A binder to this bacterial Rieske domain-containing protein faces a surface where acidic side chains lie among hydrophobic ones. Covering the nonpolar groups is favorable, but stripping water from the neighboring carboxylates carries a cost. All structures and outcomes described here are a model's predictions, plausible but untested by experiment.

Target sequence: MFNYRRLEEDQVDYVTVASIDELVDGERLIFEIDELPVALFFLGGQYYAIADLCSHDDGPVAEGELEGLEIACPRHGARFNLETGEAQTLPAVVDIPAYPVRVVGDEIQIGLPLEEG

Starting antibody Fv: VH: EVQLVQSGAEVKKPGASVKVSCKASGYTFTDHFMHWVRQAPGQGLEWIGGIFPFSGDTKYRQKFQGRVTMTADTSTSTVYMELSSLRSEDTAVYYCARDSRPSYGYYTAYALDVWGQGTLVTVSS VL: DVQVTQSPSSLSASVGDRVTITCRSSQSLLRPLGFNALSWYLHKPGKAPQLLIYEASNRASGVPDRFSGSGSGTDFTLTISSLQPEDFATYYCMQSLKRLFTFGQGTKVEIK

Backbone model:
């Protein structure tokens, strides 16, 4: 399961990535947090964050076409739900990580699951 | 080759309006914000505002709010800036400039990487 | 509003000189992911401005190695290591936080 929006607050580490003034509705930002590829979307007044990795071919997905809250991998058309990370269509059968997003003041923060080494 | 080509020089009277065009080529027009910057004689560069051609969303510097309107025509890949209620201090060269960061690309600092040739607007009575 | 102030406002230099221009911001330009929202431009009369440096220290494509940018947070420097005849121009820094851009007042580099 990769829907990390369901984790409790003490199970995630929130990282500031941008300010609210850096996205207009319909934009997305693609970046890395410690080599983790992440995409942040602002759609319909809400923020969504997913791993920028298509589970079908491990290539980037976030430059694909949006239809509602589904992102289509630009290479093979595999679709993922932005809110949950769930694979919606073949050829993808494995979900991708979806991260909780919160706004504190004017900071946009992404919650990463805590990993103990 | 990425190019921005602007409309020609304009002479206007105080109180009139001017509309300057900026035609883009060589890249996906709707992927980049387009900005307008001016330089009055003897002055530095002054950012006026910008437009996201995909949505038509705009941001304007406070001092121009209410006098400036930016629009985009995606069918011709052209951005327009209209400045109304012209005054003599609006005499300047007006530049369009492309935001370096695409709306779907990797997050980097914004910069103005491609500039139009400039349009002289002269406001005199 | 974020203010940026350049120093000096003008300078005279000879070909071959090392030239240093500073830009100070009223608030930090360091973004959470570690880049600075500052760029440098060259502007000659009758020409469009030209991007030299983005993210404080990265040379834009085609910009000669003699141009370098440094600094982080609030204090930034543009250095021209060996001034060439084509470098006599006015230089501007620009802050780009939140897509509300502000230019410094400019530094005019003149022949001595």
């Amino acid at each position: 399961m990769f829907n990390y929006r369901r984790l409790e607050e003490d199970q995630v580490d929130y990282v500031t990535v941008a300010s609210i003034d850096e996205l207009v509705d319909g934009e997305r930002l693609i970046f890395e947090i410690d080599e983790l590829p992440v995409a942040l979307f602002f759609l319909g007044g809400q923020y969504y964050a997913i791993a920028d990795l298509c589970s079908h071919d491990d290539g980037p997905v976030a430059e694909g076409e949006l239809e509602g809250l589904e992102i289509a991998c630009p290479r093979h058309g595999a679709r993922f739900n932005l809110e949950t990370g769930e694979a919606q269509t073949l050829p993808a059968v494995v979900d991708i990580p979806a991260y909780p997003v919160r706004v504190v003041g004017d900071e946009i923060q992404i919650g990463l699951p805590l990993e103990e080494g | 080759e990425v190019q921005l080509v602007q409309s020609g020089a304009e002479v206007k009277k105080p109180g009139a309006s001017v509309k300057v065009s900026c035609k883009a080529s060589g890249y996906t027009f709707t992927d980049h914000f387009m900005h307008w910057v001016r330089q009055a004689p003897g002055q530095g560069l002054e950012w006026i505002g910008g437009i996201f051609p995909f949505s038509g969303d705009t941001k304007y510097r406070q001092k121009f709010q209410g006098r400036v309107t930016m629009t985009a025509d995606t069918s011709t890949s052209t951005v327009y800036m209209e400045l109304s209620s012209l005054r003599s201090e609006d005499t300047a060269v007006y530049y369009c400039a492309r935001d370096s960061r695409p709306s779907y690309g990797y997050y980097t600092a914004y910069a103005l990487d491609v500039w139009g040739q400039g349009t002289l607007v002269t406001v005199s009575s | 509003d974020v203010q940026v102030t350049q120093s000096p406002s003008s300078l005279s230099a000879s070909v071959g000189d090392r030239v240093t221009i500073t830009c100070r911001s009223s608030q930090s330009l360091l973004r959470p992911l570690g880049f600075n929202a500052l760029s440098w431009y060259l502007h000659k009369p009758g020409k469009a401005p030209q991007l030299l440096i983005y993210e404080a220290s990265n040379r834009a494509s085609g910009v000669p190695d003699r141009f370098s940018g440094s600094g982080s947070g609030t204090d930034f420097t543009l250095t021209i290591s060996s001034l060439q005849p084509e470098d006599f121009a006015t230089y501007y820094c620009m802050q780009s936080l939140k897509r509300l851009f502000t230019f410094g007042q400019g530094t005019k580099v003149e022949i001595k």

Each chain is numbered sequentially. Binder residues are labeled heavy or light, and unlabeled residues belong to the target.

## Variant 1: light R99H

Light R99, in CDR-L3, forms a salt bridge with target E27. With histidine in its place, computed binding goes down, and the starting design remains the current lead. The histidine cannot be placed reliably, but a shorter, mostly neutral side chain is unlikely to preserve the bridge.

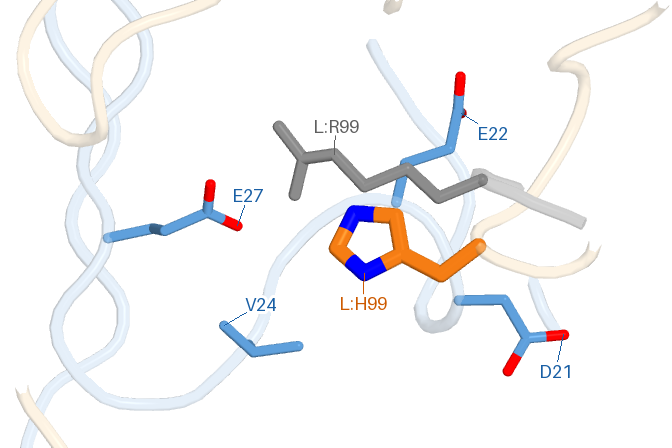
Light R99H, with the old side chain gray, the new one orange, and target D21, E22, V24 and E27 blue. These views use one predicted model apiece and draw its polar contacts as dashes; the description keeps to bonds found in a majority of the models.

## Variant 2: heavy D57G

Heavy D57, in CDR-H2, only grazes V24. Computed binding goes up with glycine, and the mutation is carried forward. Glycine makes no lasting contact, but nearby heavy F52 now reaches G26 and heavy S55 hydrogen-bonds to the D25 backbone. Removing a negative charge may let the loop settle against this acidic stretch.

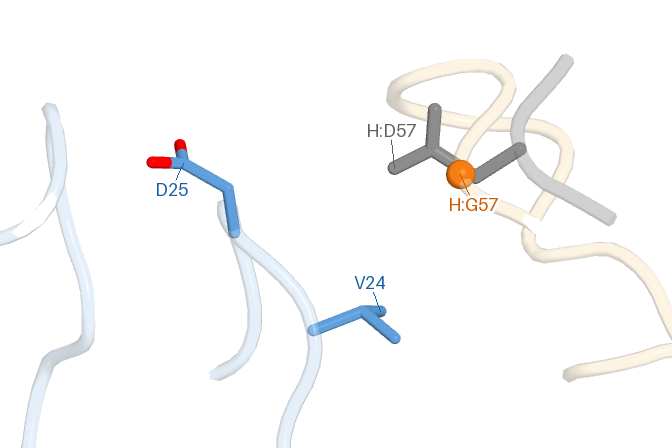
Heavy D57G beside target V24 and D25.

## Variant 3: light R31Y

Tyrosine replaces light R31, the CDR-L1 salt-bridge partner of E22. Computed binding goes down sharply. The tyrosine lies against E22 and hydrogen-bonds to it, while light R99 loses a bond to the E22 backbone. A neutral donor appears to be a poor substitute for a positive charge here.

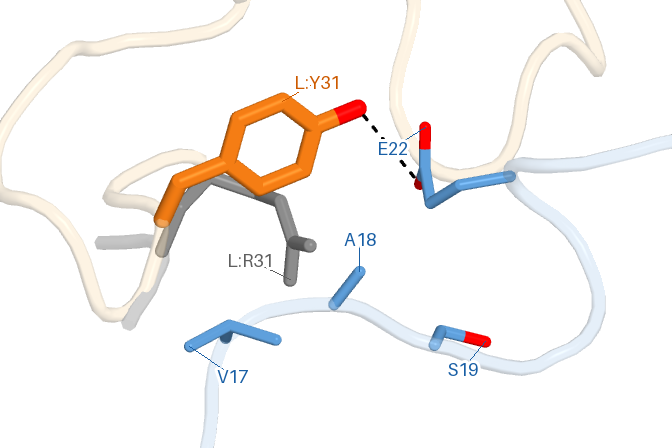
Light R31Y with target V17, A18, S19 and E22.

## Variant 4: heavy F52Q and Y107R

Heavy F52 covers V24, G26 and E27. Heavy Y107, in CDR-H3, touches L29 and F31, hydrogen-bonds to E22 and pairs its backbone with I30. Mutating both sends computed binding down. Glutamine retains only E27, and arginine merely brushes I30. Lost aromatic packing is a likely cause, though the two effects cannot be separated.

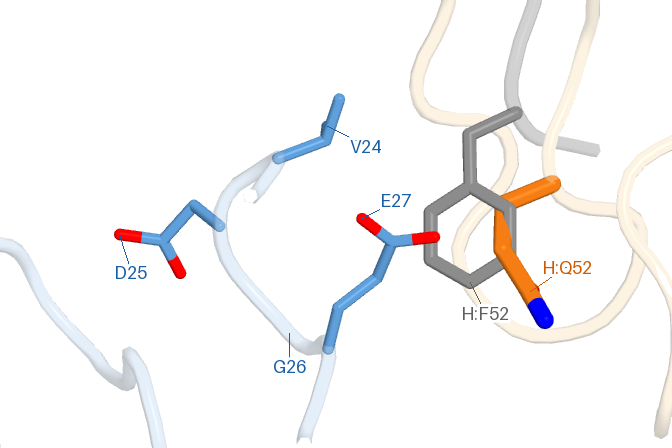
Heavy F52Q with target V24, D25, G26 and E27.

## Variant 5: heavy F54Y and Y106P

Heavy F54 rests on G26, and heavy Y106 on I30. The double mutation leaves computed binding about level and is not kept. The new tyrosine still meets G26. Proline scarcely reaches I30, and two backbone hydrogen bonds disappear, from heavy S103 to R28 and heavy G105 to I30, apparently at little net cost.

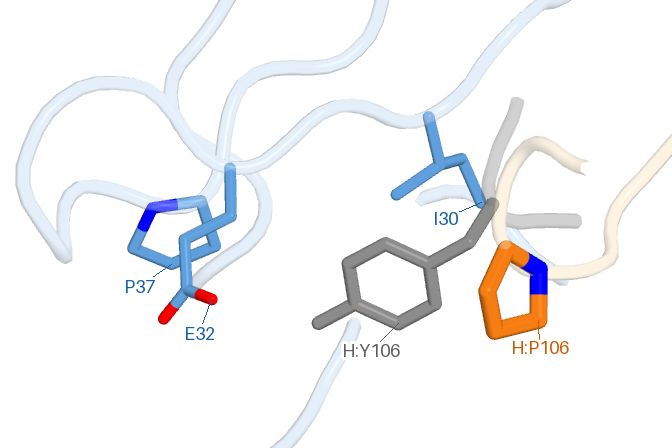
Heavy Y106P with target I30, E32 and P37.

## Variant 6: light K98L

Light K98 lies against S19 and forms a salt bridge with D106. When it becomes leucine, computed binding goes down. Leucine touches D21 but offers no charge to either aspartate, which probably accounts for the decline.

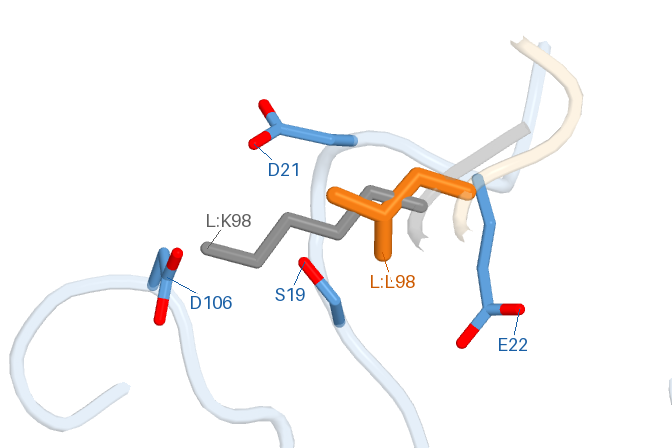
Light K98L among target S19, D21, E22 and D106.

## Variant 7: heavy Y106P

Proline now replaces heavy Y106, which contacts I30, with no accompanying mutation. Computed binding is essentially unchanged, and the current lead stands. The same backbone bonds vanish as in variant 5, suggesting that they are dispensable and that heavy F54Y has little effect in that pair.

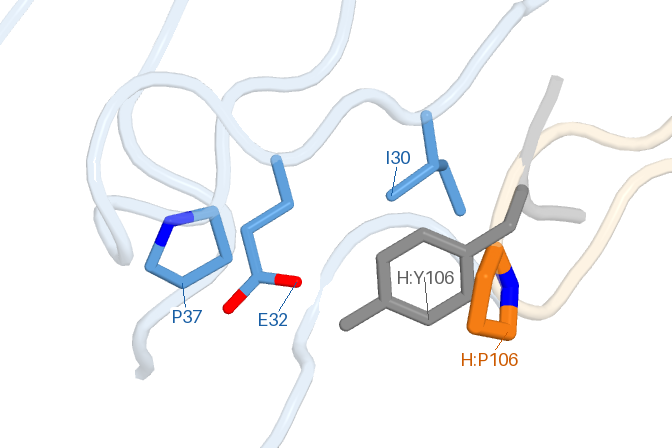
Heavy Y106P near target I30, E32 and P37.

## Variant 8: heavy S55H

Heavy S55 hydrogen-bonds to the D25 backbone. Histidine here drives computed binding far down. The bond to D25 survives, but heavy F52 loses G26, and contacts with L29 and S19 are lost elsewhere. The bulkier ring may keep CDR-H2 from seating closely.

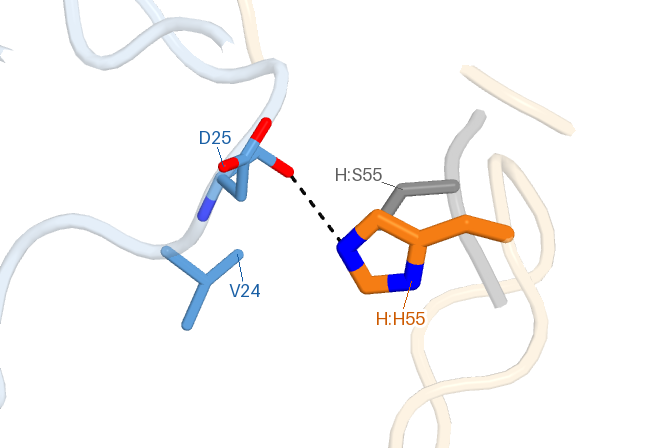
Heavy S55H beside target V24 and D25.

## Variant 9: heavy F52G

Glycine removes the heavy F52 ring that spans V24, G26 and E27. Computed binding goes down. The position no longer holds the target, and heavy S55 and light R99 lose their bonds to the target backbone, although heavy K59 gains a salt bridge with D21. The ring probably both buries surface and positions its neighbors.

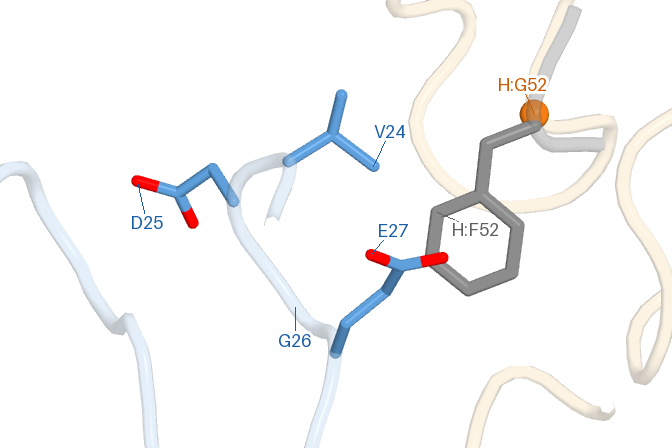
Heavy F52G with target V24, D25, G26 and E27.

## Variant 10: heavy G105R

Heavy G105, which shares a backbone hydrogen bond with I30, becomes arginine. Computed binding goes up, making this variant the current lead. The contacts do not explain why: arginine finds no stable partner, and CDR-H3 loses bonds to I30, R28 and E22, while light K98 gains a contact with D21. Longer-range attraction to the acidic target is one possibility.

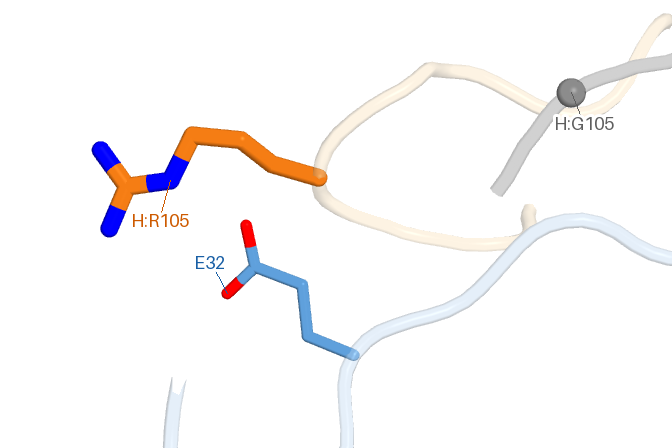
Heavy G105R near target E32, with the old binder superimposed on the new pose.

## Variant 11: heavy F54Y and Y110D

Heavy F54 contacts G26, and heavy Y110 hydrogen-bonds to E22. With both mutated, computed binding goes down steeply. The new tyrosine keeps G26, whereas the aspartate has no persistent contact. Trading a hydrogen bond to E22 for a like charge is the more plausible cause, but heavy Y110D is not tested alone.

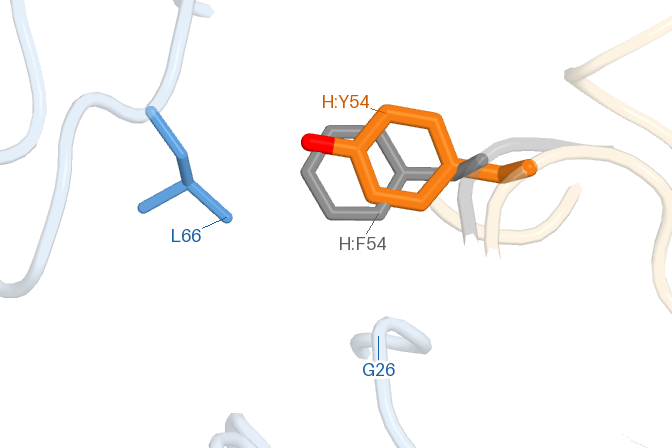
Heavy F54Y with target G26 and L66.

## Variant 12: heavy S55N and Y107L

In the current lead, heavy S55 bonds to the D25 backbone and heavy Y107 only skims I30. Together these mutations take computed binding far down. Asparagine keeps the bond, leucine makes no regular contact, and light R99 releases the E22 backbone. Crowding in CDR-H2, the missing tyrosine or both could be responsible.

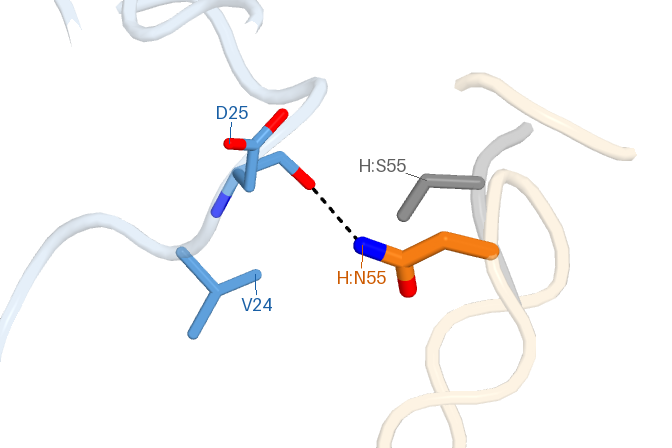
Heavy S55N beside target V24 and D25.

## Variant 13: heavy S55E

Glutamate replaces the same serine, the partner of the D25 backbone. Computed binding again goes down by a wide margin. Glutamate presses against D25 and G26 without the hydrogen bond. Charge repulsion may contribute, but all three replacements tried here are larger than serine, which suggests limited room.

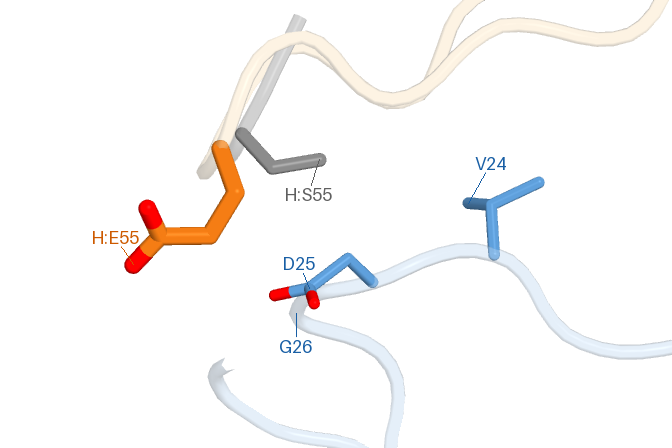
Heavy S55E with target V24, D25 and G26.

## Variant 14: heavy Y110I and light R99K

Heavy Y110 hydrogen-bonds to E22, while light R99 bonds to the E22 backbone and pairs with E27. Changing both brings computed binding down sharply. Lysine keeps the salt bridge, touches E22 and forms a backbone bond with D21, but isoleucine disengages. Both hydrogen bonds to E22 are gone, and either loss could matter.

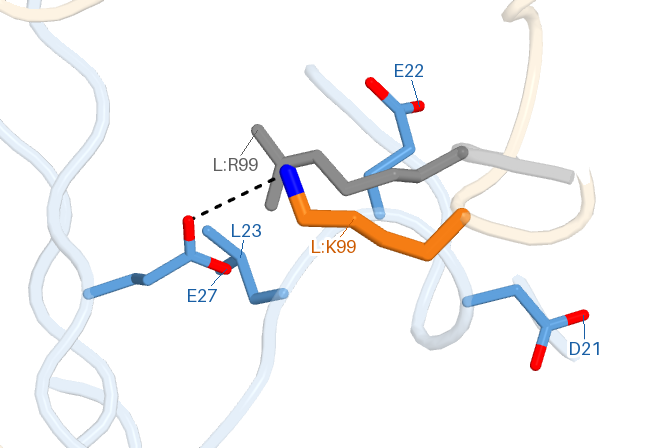
Light R99K with target D21, E22, L23 and E27.

## Variant 15: light F35Y and L100R

Neither light F35 nor light L100 contacts the target consistently. With tyrosine and arginine in their places, computed binding goes up, and both mutations join the current lead. The new residues also lack stable contacts, but heavy Y110 now rests against L29. The benefit may be indirect, through loop support or added positive charge, and cannot be assigned to either mutation.

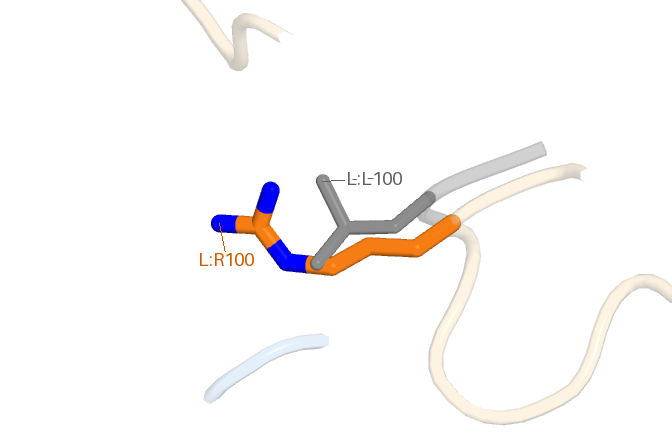
Light L100R, with no target residue close enough to be drawn.

## Variant 16: heavy F52N

Asparagine replaces heavy F52 over V24, G26 and E27. Computed binding goes down a long way, and the current lead is retained. Asparagine touches only E27, to which it hydrogen-bonds. The binder shifts, taking heavy F33 off V24 and E27 and heavy F54 off G26. New contacts, including a salt bridge from heavy R105 to E63, apparently cannot repay the lost aromatic packing.

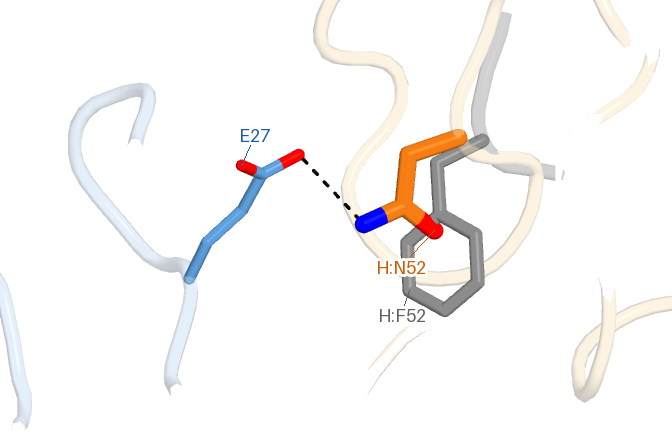
Heavy F52N near target E27, with the old binder superimposed on the new pose.

## The resulting design

The best design carries heavy D57G and G105R with light F35Y and L100R, and its computed binding is far above that of the start.

Final sequence: VH: EVQLVQSGAEVKKPGASVKVSCKASGYTFTDHFMHWVRQAPGQGLEWIGGIFPFSGGTKYRQKFQGRVTMTADTSTSTVYMELSSLRSEDTAVYYCARDSRPSYRYYTAYALDVWGQGTLVTVSS VL: DVQVTQSPSSLSASVGDRVTITCRSSQSLLRPLGYNALSWYLHKPGKAPQLLIYEASNRASGVPDRFSGSGSGTDFTLTISSLQPEDFATYYCMQSLKRRFTFGQGTKVEIK

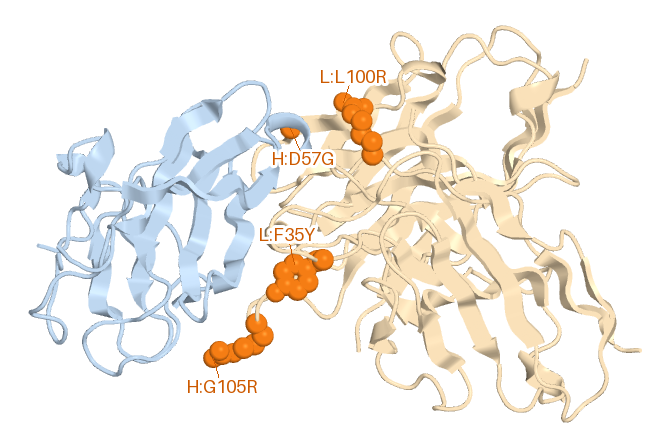
The whole final complex, with the target pale blue, the binder pale orange and the mutated side chains as orange spheres.

The predictions favor positive side chains opposite the target's carboxylates: light R31 at E22, light R99 at E27 and light K98 at D106. They also favor an aromatic ring at heavy 52, which covers the V24 to E27 stretch with heavy F33 and F54, and a small hydrogen-bonding serine at heavy 55. Heavy Y110 engages E22 and L29 and seems worth keeping, although that evidence comes from paired mutations. Light P32 and L33 add nonpolar contact around V17 but are untested.

All the predicted gains make the binder's net charge more positive through residues that end up without stable target contacts. Charge alone is not enough, since the variant containing heavy Y107R fares worse. The predictions argue against neutralizing the salt-bridge partners, placing acids near D25 or E22, enlarging heavy 55, or exchanging the ring at heavy 52 for a small or polar residue.